# Designing a minibinder against a bacterial protein

The target is a bacterial gamma-butyrobetaine hydroxylase-like N-terminal domain-containing protein.

Target sequence: MSEPHVDPLRIEPTEDRERLQIEWKDGVVSEYVPRYLRLLCPCAGCVDEMSGVRTLIPESVDANIYPTAIHYIGQYALQFVWSDGHSTGLYTFEYLREIWDAEPGSL

Starting binder sequence: SSEEYLREIEEGLREFERELQREERRLAAAVAAGDAKAAAEAKKEVEDLKDMIKQLRIAIRRIQRRMAQ

Co-folded model of the target and the binder:
């Protein structure tokens, strides 16, 4: 991957284990609350393909949801296996970076 | 570059499309053999692959739109 802002160097939990942390080749370090990532799942069960509207009901997601496994998909995405059994979302590194860059107060 | 990243995802899409064809063949063979367990497993994999292909196509369109701006 030739774009450092979407090329992860390190993907690991934070020290307090409450967040997922990604260090990118451009030097940015992003953090993600697991439930927030789960609510942003891009799969067809969570987002209507035609409208782009989220169909996932936030109340259906456990407040303490966490990934039980994280898999690389090629060199361009992650797949999360969630503690509720959900695993169908493909989170491209561009999407993960977009999530971080769009957060209020992210710099 | 954005072009190299897009090409990587497009290659991933083609790989999933090939795997879908293989799993569709496995499903057909399992059905023909009357192997209900193998057929159910292959059907689930086919459905999952179709969803992943759909997600990649959406990601590709989003990247292409940004590159066109």
């Amino acid at each position: 991957m030739s774009e450092p802002h979407v090329d992860p160097l390190r993907i690991e939990p934070t020290e307090d284990r409450e967040r997922l942390q990604i260090e990118w080749k451009d030097g940015v370090v992003s953090e993600y609350v697991p439930r927030y990532l789960r609510l942003l799942c891009p799969c067809a069960g969570c987002v209507d393909e035609m409208s782009g509207v989220r169909t996932l009901i936030p109340e259906s997601v456990d407040a303490n949801i966490y990934p039980t496994a994280i898999h690389y998909i090629g060199q361009y995405a992650l797949q999360f296996v969630w503690s509720d059994g959900h695993s169908t979302g493909l989170y491209t590194f561009e999407y993960l970076r977009e999530i971080w860059d769009a957060e209020p107060g992210s710099l | 570059s954005s072009e190299e990243y897009l090409r990587e995802i497009e290659e991933g899409l083609r790989e999933f499309e090939r795997e879908l064809q293989r799993e569709e063949r496995r499903l057909a063979a399992a059905v023909a053999a009357g192997d209900a367990k193998a057929a159910a497993e292959a059907k689930k994999e086919v459905e999952d692959l179709k969803d992943m292909i759909k997600q990649l196509r959406i990601a590709i369109r989003r990247i292409q739109r940004r590159m066109a701006q």

All structures and binding effects here are computed predictions that experiments would have to confirm.

## Round 1: Ile9 to Val

Ile9, in the binder's first helix, rests against target Tyr76. Does shortening it to Val damage binding?

It doesn't; predicted binding improves, and Val9 enters the baseline, the best design so far. Val still meets target Tyr76, perhaps fitting more comfortably. Contacts elsewhere come and go without clearly explaining the gain.

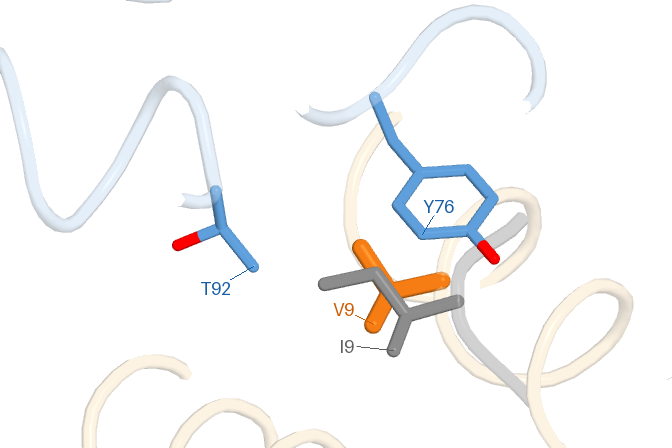
Binder Ile9 to Val, with the old side chain gray, the new one orange, and target Tyr76 and Thr92 blue. Each close-up shows one of several predicted models, with close polar atoms joined by dashes; a bond that most other predictions lack is treated as absent in the text.

## Round 2: Asp51 to Trp

Asp51, in the binder's second helix, lies against target Cys43 and Ala44 and hydrogen bonds to the Ala44 backbone. Does a Trp variant hold on as well?

No, it is predicted to hold far less well, and the baseline stays. No reliable bound arrangement emerges. Trp cannot accept a hydrogen bond as Asp does, and may crowd this target loop.

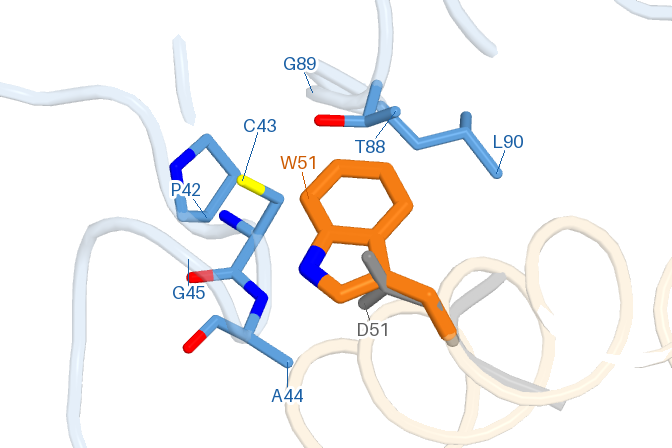
Binder Asp51 to Trp, laid onto the earlier design's pose, near target Cys43, Ala44 and Thr88.

## Round 3: Asp51 to Tyr

Say we instead put Tyr in place of binder Asp51, beside target Cys43 and Ala44. Gain, loss or no real change?

A large predicted loss, so Asp stays. Again the binder cannot be placed with confidence. Although Tyr can hydrogen bond, its hydroxyl probably sits too far out to replace a short carboxylate.

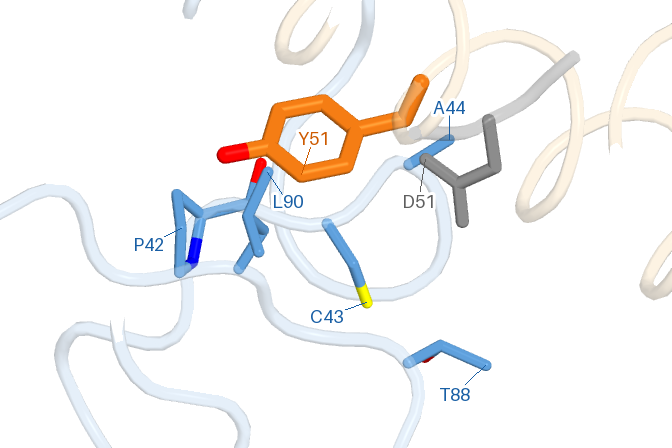
Binder Asp51 to Tyr, near target Pro42, Cys43 and Ala44.

## Round 4: Glu8 to Arg and Gln55 to Tyr

Binder Glu8, in the first helix, grazes target Ser2, Gln75 and Tyr76. Binder Gln55, in the second, nestles against target Pro42, Cys43 and Gly89 and hydrogen bonds to the backbone of Thr88 and Leu90. Do Arg8 and Tyr55 together reduce the hold?

Yes, the predicted hold is greatly reduced, and neither is kept. The bound position becomes uncertain. Losing the Gln amide's backbone bonds is a plausible cause, but this round cannot separate the substitutions.

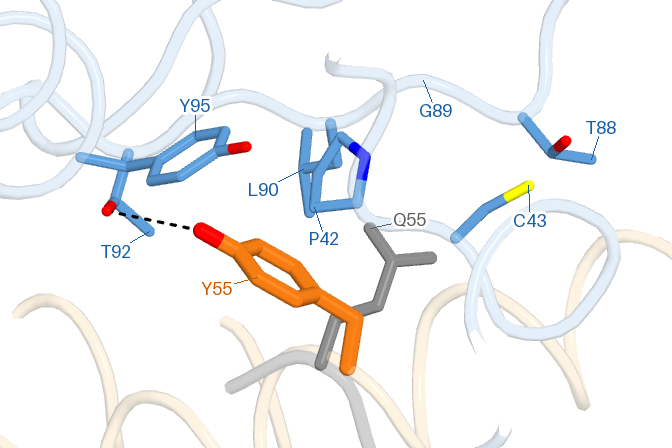
Binder Gln55 to Tyr, near target Pro42, Thr88, Gly89 and Leu90.

## Round 5: Gln21 to Arg and Met52 to Tyr

Binder Gln21, in the first helix, has no lasting target contact, while Met52, in the second, leans on target Leu90. What happens if we go with Arg21 and Tyr52?

Predicted binding improves, and both join the baseline. Binder Tyr52 keeps the contact with target Leu90, adds Thr88 and hydrogen bonds to Gln79. A ring with a polar tip seems suited to this mixed surface. Binder Arg21 finds no steady partner, though a contribution from it cannot be excluded.

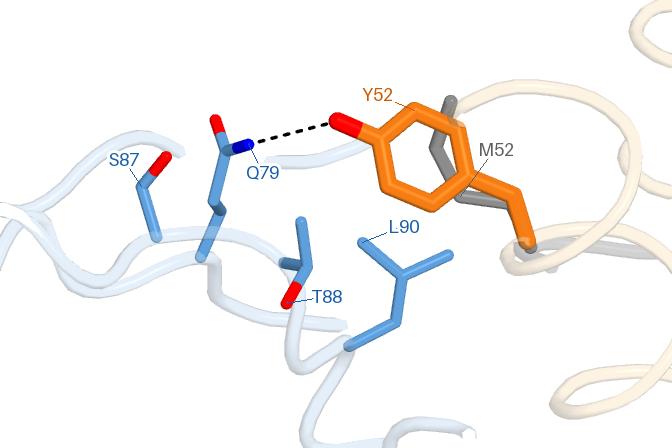
Binder Met52 to Tyr, near target Gln79, Ser87, Thr88 and Leu90.

## Round 6: Glu8 to His and Arg62 to Trp

Binder Glu8 now rests on target Tyr76. Binder Arg62, in the second helix, lies against target Glu94 and Tyr95 and forms salt bridges with Glu94 and Glu98. Is a variant with His8 and Trp62 better, worse or tied?

Far worse by prediction, so both are dropped. His only brushes target Gln75 and Tyr76, Trp hardly reaches target Glu98, and binder Ile63 loses target Glu94. Removing a positive charge beside this acidic helix probably hurts, though either substitution could contribute.

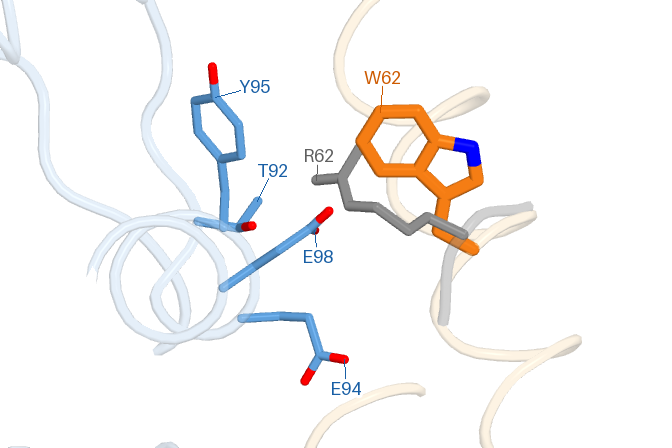
Binder Arg62 to Trp, near target Glu94, Tyr95 and Glu98.

## Round 7: Val9 to Met

Binder Val9 sits against target Tyr76. Does lengthening it to Met damage binding?

It does; predicted binding suffers, and Val stays. Met still touches target Tyr76, and some contacts appear elsewhere. However, binder Tyr5 loses target Val6, binder Phe16 loses target Leu90, and binder Arg62 loses its salt bridge to target Glu94. The longer side chain may shift how the binder sits.

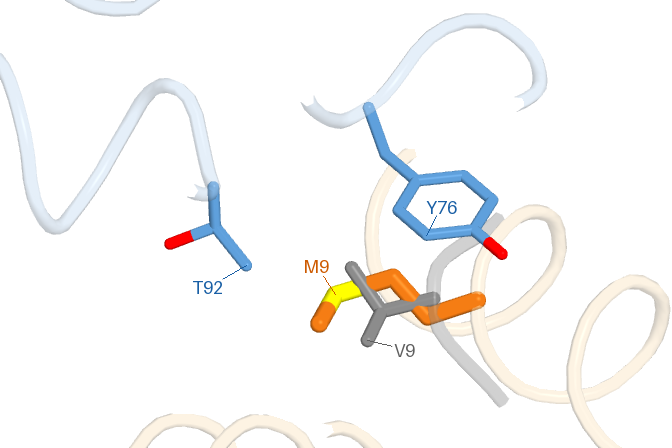
Binder Val9 to Met, near target Tyr76 and Thr92.

## Round 8: Val9 to Ile and Gln55 to Thr

Binder Val9 touches target Tyr76, and binder Gln55 spans the target loops around Pro42 and Gly89. With Ile9 restored and Thr55 introduced, does the binder hold on as well?

No, its computed hold is much weaker, and the baseline stands. Ile keeps target Tyr76, but Thr touches only target Leu90, apparently too short to bond to the backbone. Ile already fared worse than Val, so both may share the blame.

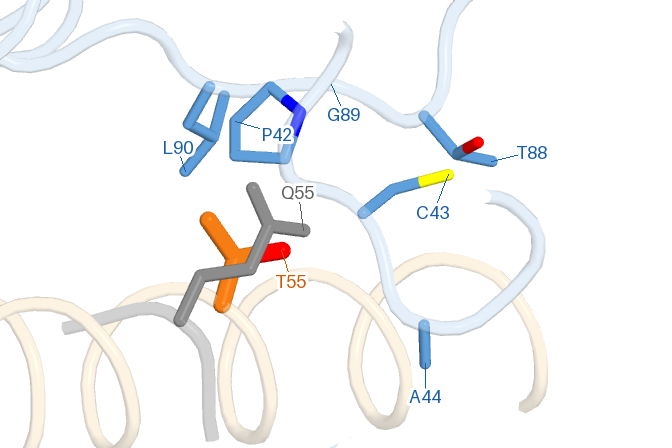
Binder Gln55 to Thr, near target Pro42, Cys43, Thr88 and Leu90.

## Round 9: Arg62 to Pro

Say we replace binder Arg62, the salt bridge partner of target Glu94 and Glu98, with Pro. Gain, loss or no real change?

A predicted loss, so Arg remains. Pro makes no persistent target contact. The missing charge is a likely reason, and Pro may also distort the helix because it lacks a backbone amide hydrogen.

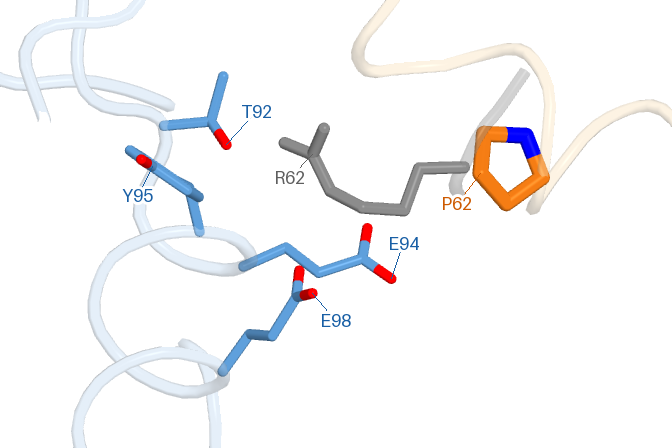
Binder Arg62 to Pro, near target Glu94, Tyr95 and Glu98.

## Round 10: Gln55 to Tyr

Binder Gln55 fits against target Pro42, Cys43, Gly89 and Leu90, bonding to the backbone of Thr88 and Leu90. Does Tyr here, on its own, reduce the hold?

Yes, the predicted hold drops sharply, and Gln stays. No dependable binding position is found. This substitution alone is therefore enough for a loss like that in round 4, probably because the ring neither fits between the loops nor replaces the amide's bonds.

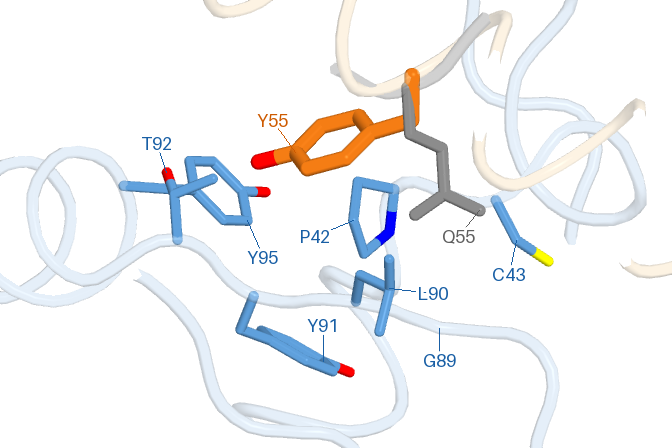
Binder Gln55 to Tyr, near target Pro42, Cys43, Gly89 and Leu90.

## Round 11: Glu47 to Arg

Binder Glu47, in the second helix, has no regular partner on the target. What happens if we reverse its charge with Arg?

Very little; predicted binding is roughly unchanged, and the baseline keeps Glu. Arg does not engage the target either, which probably explains the tolerance.

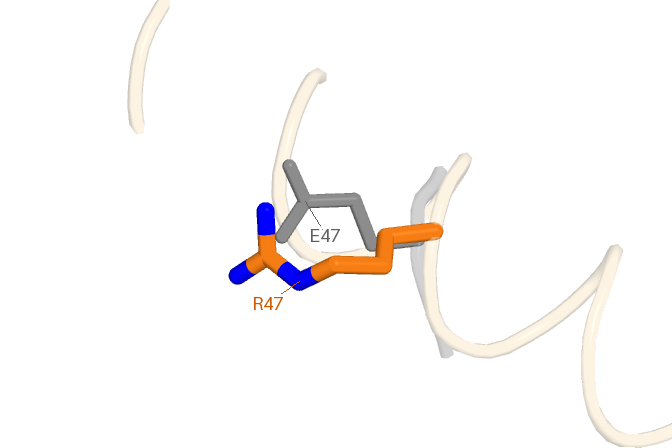
Binder Glu47 to Arg, with no target residue close enough to be drawn.

## Round 12: Asp48 to Leu

Binder Asp48, in the second helix, only skims target Thr88. Is a Leu variant better, worse or tied?

Better by prediction, and Leu48 joins the baseline. Leu settles against target Thr88, whose methyl group plausibly suits a nonpolar neighbour. Far away, binder Ser1 and Glu4 gain hydrogen bonds to the backbone of target Met1, which may also help.

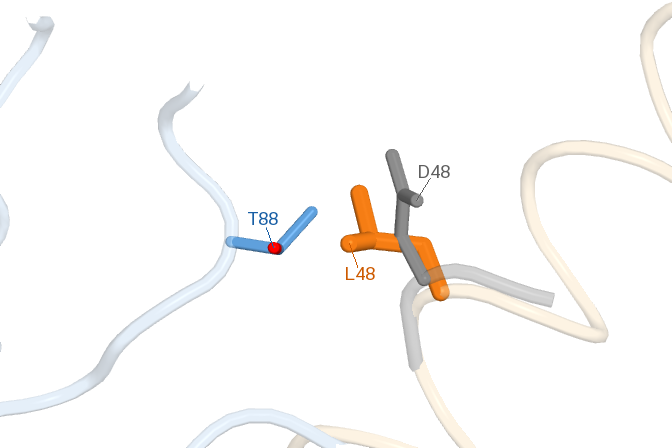
Binder Asp48 to Leu, beside target Thr88.

## Round 13: Ala59 to Glu

Binder Ala59, in the second helix, makes only glancing contact with target Thr92. Does Glu here damage binding?

It does; predicted binding suffers badly, and Ala stays. Glu presses on target Thr92 and hydrogen bonds to it, but binder Ser1 and Glu4 lose hydrogen bonds, and binder Tyr5 no longer packs against target Phe93. The new bond may not repay the cost of fitting a larger, negative group near target Glu94.

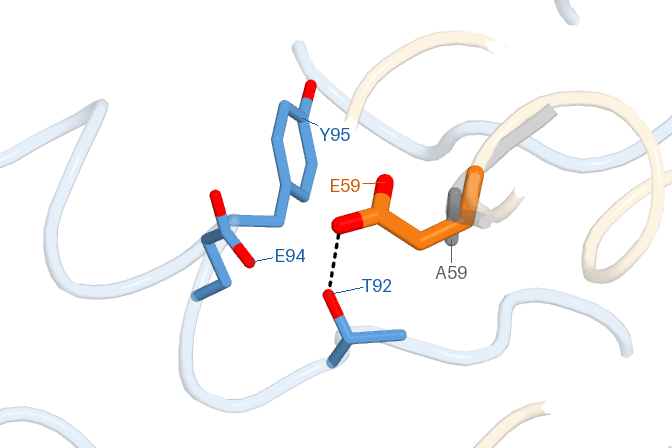
Binder Ala59 to Glu, near target Thr92, Glu94 and Tyr95.

## Round 14: Glu8 to Ala and Gly12 to Ser

In the binder's first helix, Glu8 lightly touches target Gln75 and Tyr76, and binder Gly12 just reaches that same Tyr. Does a variant with Ala8 and Ser12 hold on as well?

No, it is expected to hold far less well, and neither is kept. Its placement on the target is uncertain. Such faint contacts do not explain the loss; Gly may leave needed room for target Tyr76, but neither substitution is tested alone.

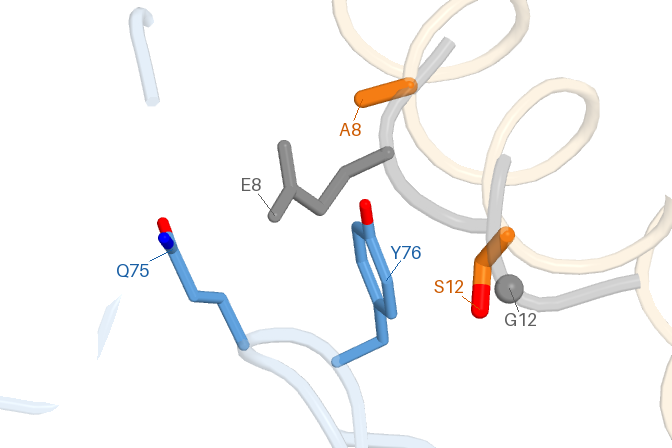
Binder Glu8 to Ala and Gly12 to Ser, near target Gln75 and Tyr76.

## Round 15: Glu4 to Gln and Val9 to Leu

Binder Glu4, early in the first helix, rests on target Met1 and hydrogen bonds to the backbone of Met1 and Ser2. Binder Val9 meets target Tyr76. Say we introduce Gln4 and Leu9: gain, loss or no real change?

A large predicted loss, so the baseline stands. Gln touches target Ser2 without those bonds, while Leu retains target Tyr76. Binder Tyr5, Phe16 and Arg62 lose contacts, much as with Met in round 7. Extra bulk at position 9 may be responsible, but so may the missing bonds.

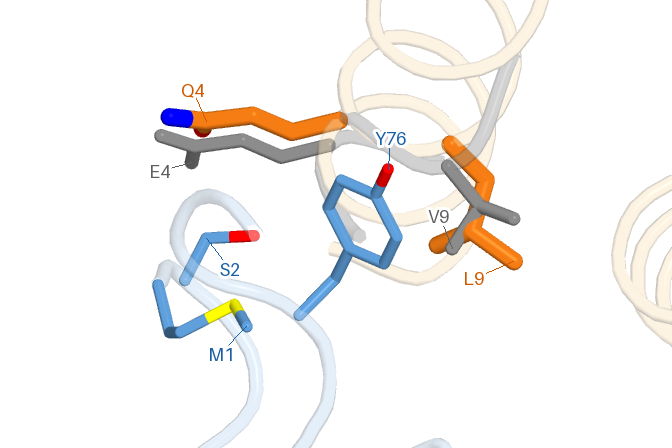
Binder Glu4 to Gln and Val9 to Leu, near target Met1, Ser2 and Tyr76.

## Round 16: Tyr52 to Leu

Binder Tyr52 hydrogen bonds to target Gln79 and lies against Leu90. What happens if we go with Leu?

Predicted binding gets much weaker, so Tyr stays. Leu keeps target Leu90 but cannot bond to Gln79. Binder Glu4, Tyr5 and Phe16 also lose contacts, although binder Arg66 gains a salt bridge to target Glu94. Nonpolar contact alone seems a poor substitute for the ring and its hydroxyl.

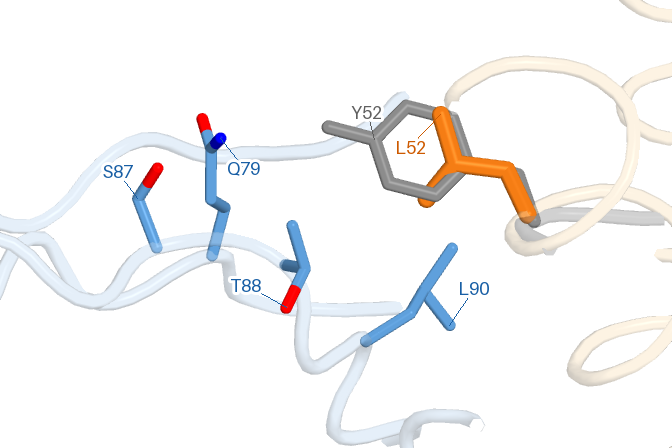
Binder Tyr52 to Leu, near target Gln79, Thr88 and Leu90.

## Round 17: Leu56 to Ile

Binder Leu56, in the second helix, touches both Tyr76 and Leu90 of the target. Is an Ile variant better, worse or tied?

Worse by prediction, and Leu remains. Ile keeps target Tyr76 but loses Leu90, with small shifts around target Ser2. These side chains are the same size, so branching closer to the backbone probably spoils the fit.

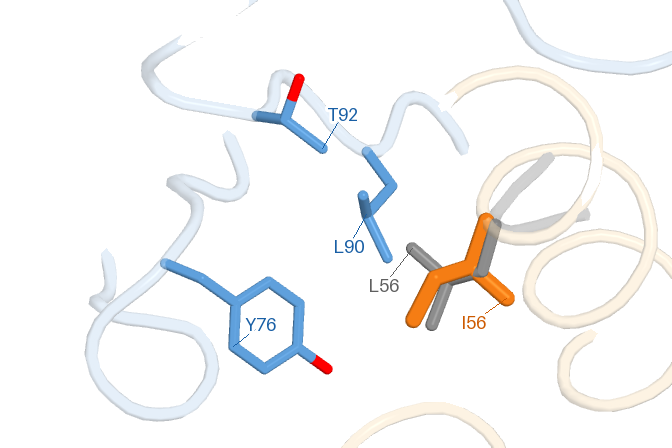
Binder Leu56 to Ile, near target Tyr76, Leu90 and Thr92.

## Round 18: Glu4 to Leu and Asp51 to Gly

Binder Glu4 bonds to the backbone of target Met1 and Ser2, and binder Asp51 to that of target Ala44. Do Leu4 and Gly51 together damage binding?

They do; predicted binding falls steeply, and neither is kept. Leu touches target Met1 without hydrogen bonding, and Gly has no steady contact. Binder Arg66 gains a salt bridge, while binder Tyr5 loses some packing. Both substitutions remove bonds to the target backbone, and Gly may loosen the helix, so either could drive the loss.

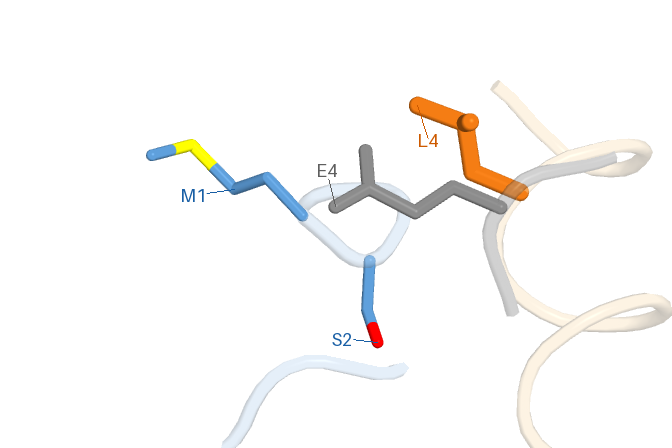
Binder Glu4 to Leu, near target Met1 and Ser2.

## The resulting design

The best design carries Ile9 to Val, Gln21 to Arg, Asp48 to Leu and Met52 to Tyr. It is predicted to bind far better than the start, with a confidently modelled interface.

Final binder sequence: SSEEYLREVEEGLREFERELRREERRLAAAVAAGDAKAAAEAKKEVELLKDYIKQLRIAIRRIQRRMAQ

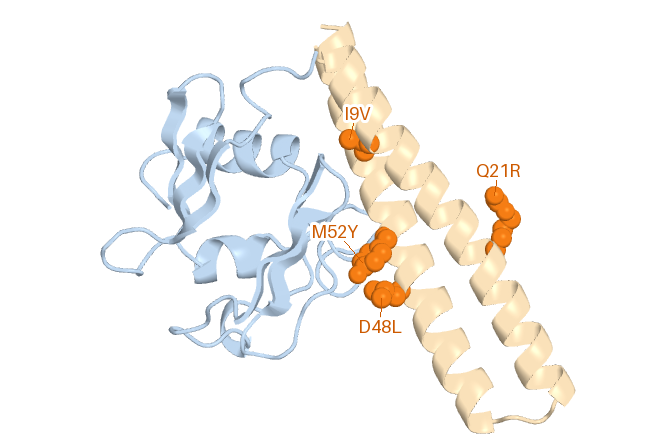
The whole final complex, with the target pale blue, the binder pale orange and the side chains that differ from the start as orange spheres.

## What this target wants from a binder

The predictions favor polar side chains that reach the backbone of the target's loops, notably binder Asp51 for target Ala44 and binder Gln55 for target Thr88 and Leu90. Binder Glu4 and Tyr5 also bond to target backbone, though the former is never varied alone and the latter not at all.

Around target Tyr76 and Leu90, they favor closely fitted nonpolar groups: the binder's small Val9 and its Leu56, alongside the untested Phe16. Binder Tyr52 combines packing with a hydrogen bond to target Gln79, and binder Leu48 covers target Thr88. Opposite target Glu94 and Glu98, they favor the positive charge of binder Arg62.

On the binder, the predictions argue against aromatic rings at 51 or 55, side chains larger than Val at 9, Leu at 52, Ile at 56, Glu at 59 and Pro at 62. Paired substitutions also suggest caution with binder Glu8 and Gly12, despite their light contacts.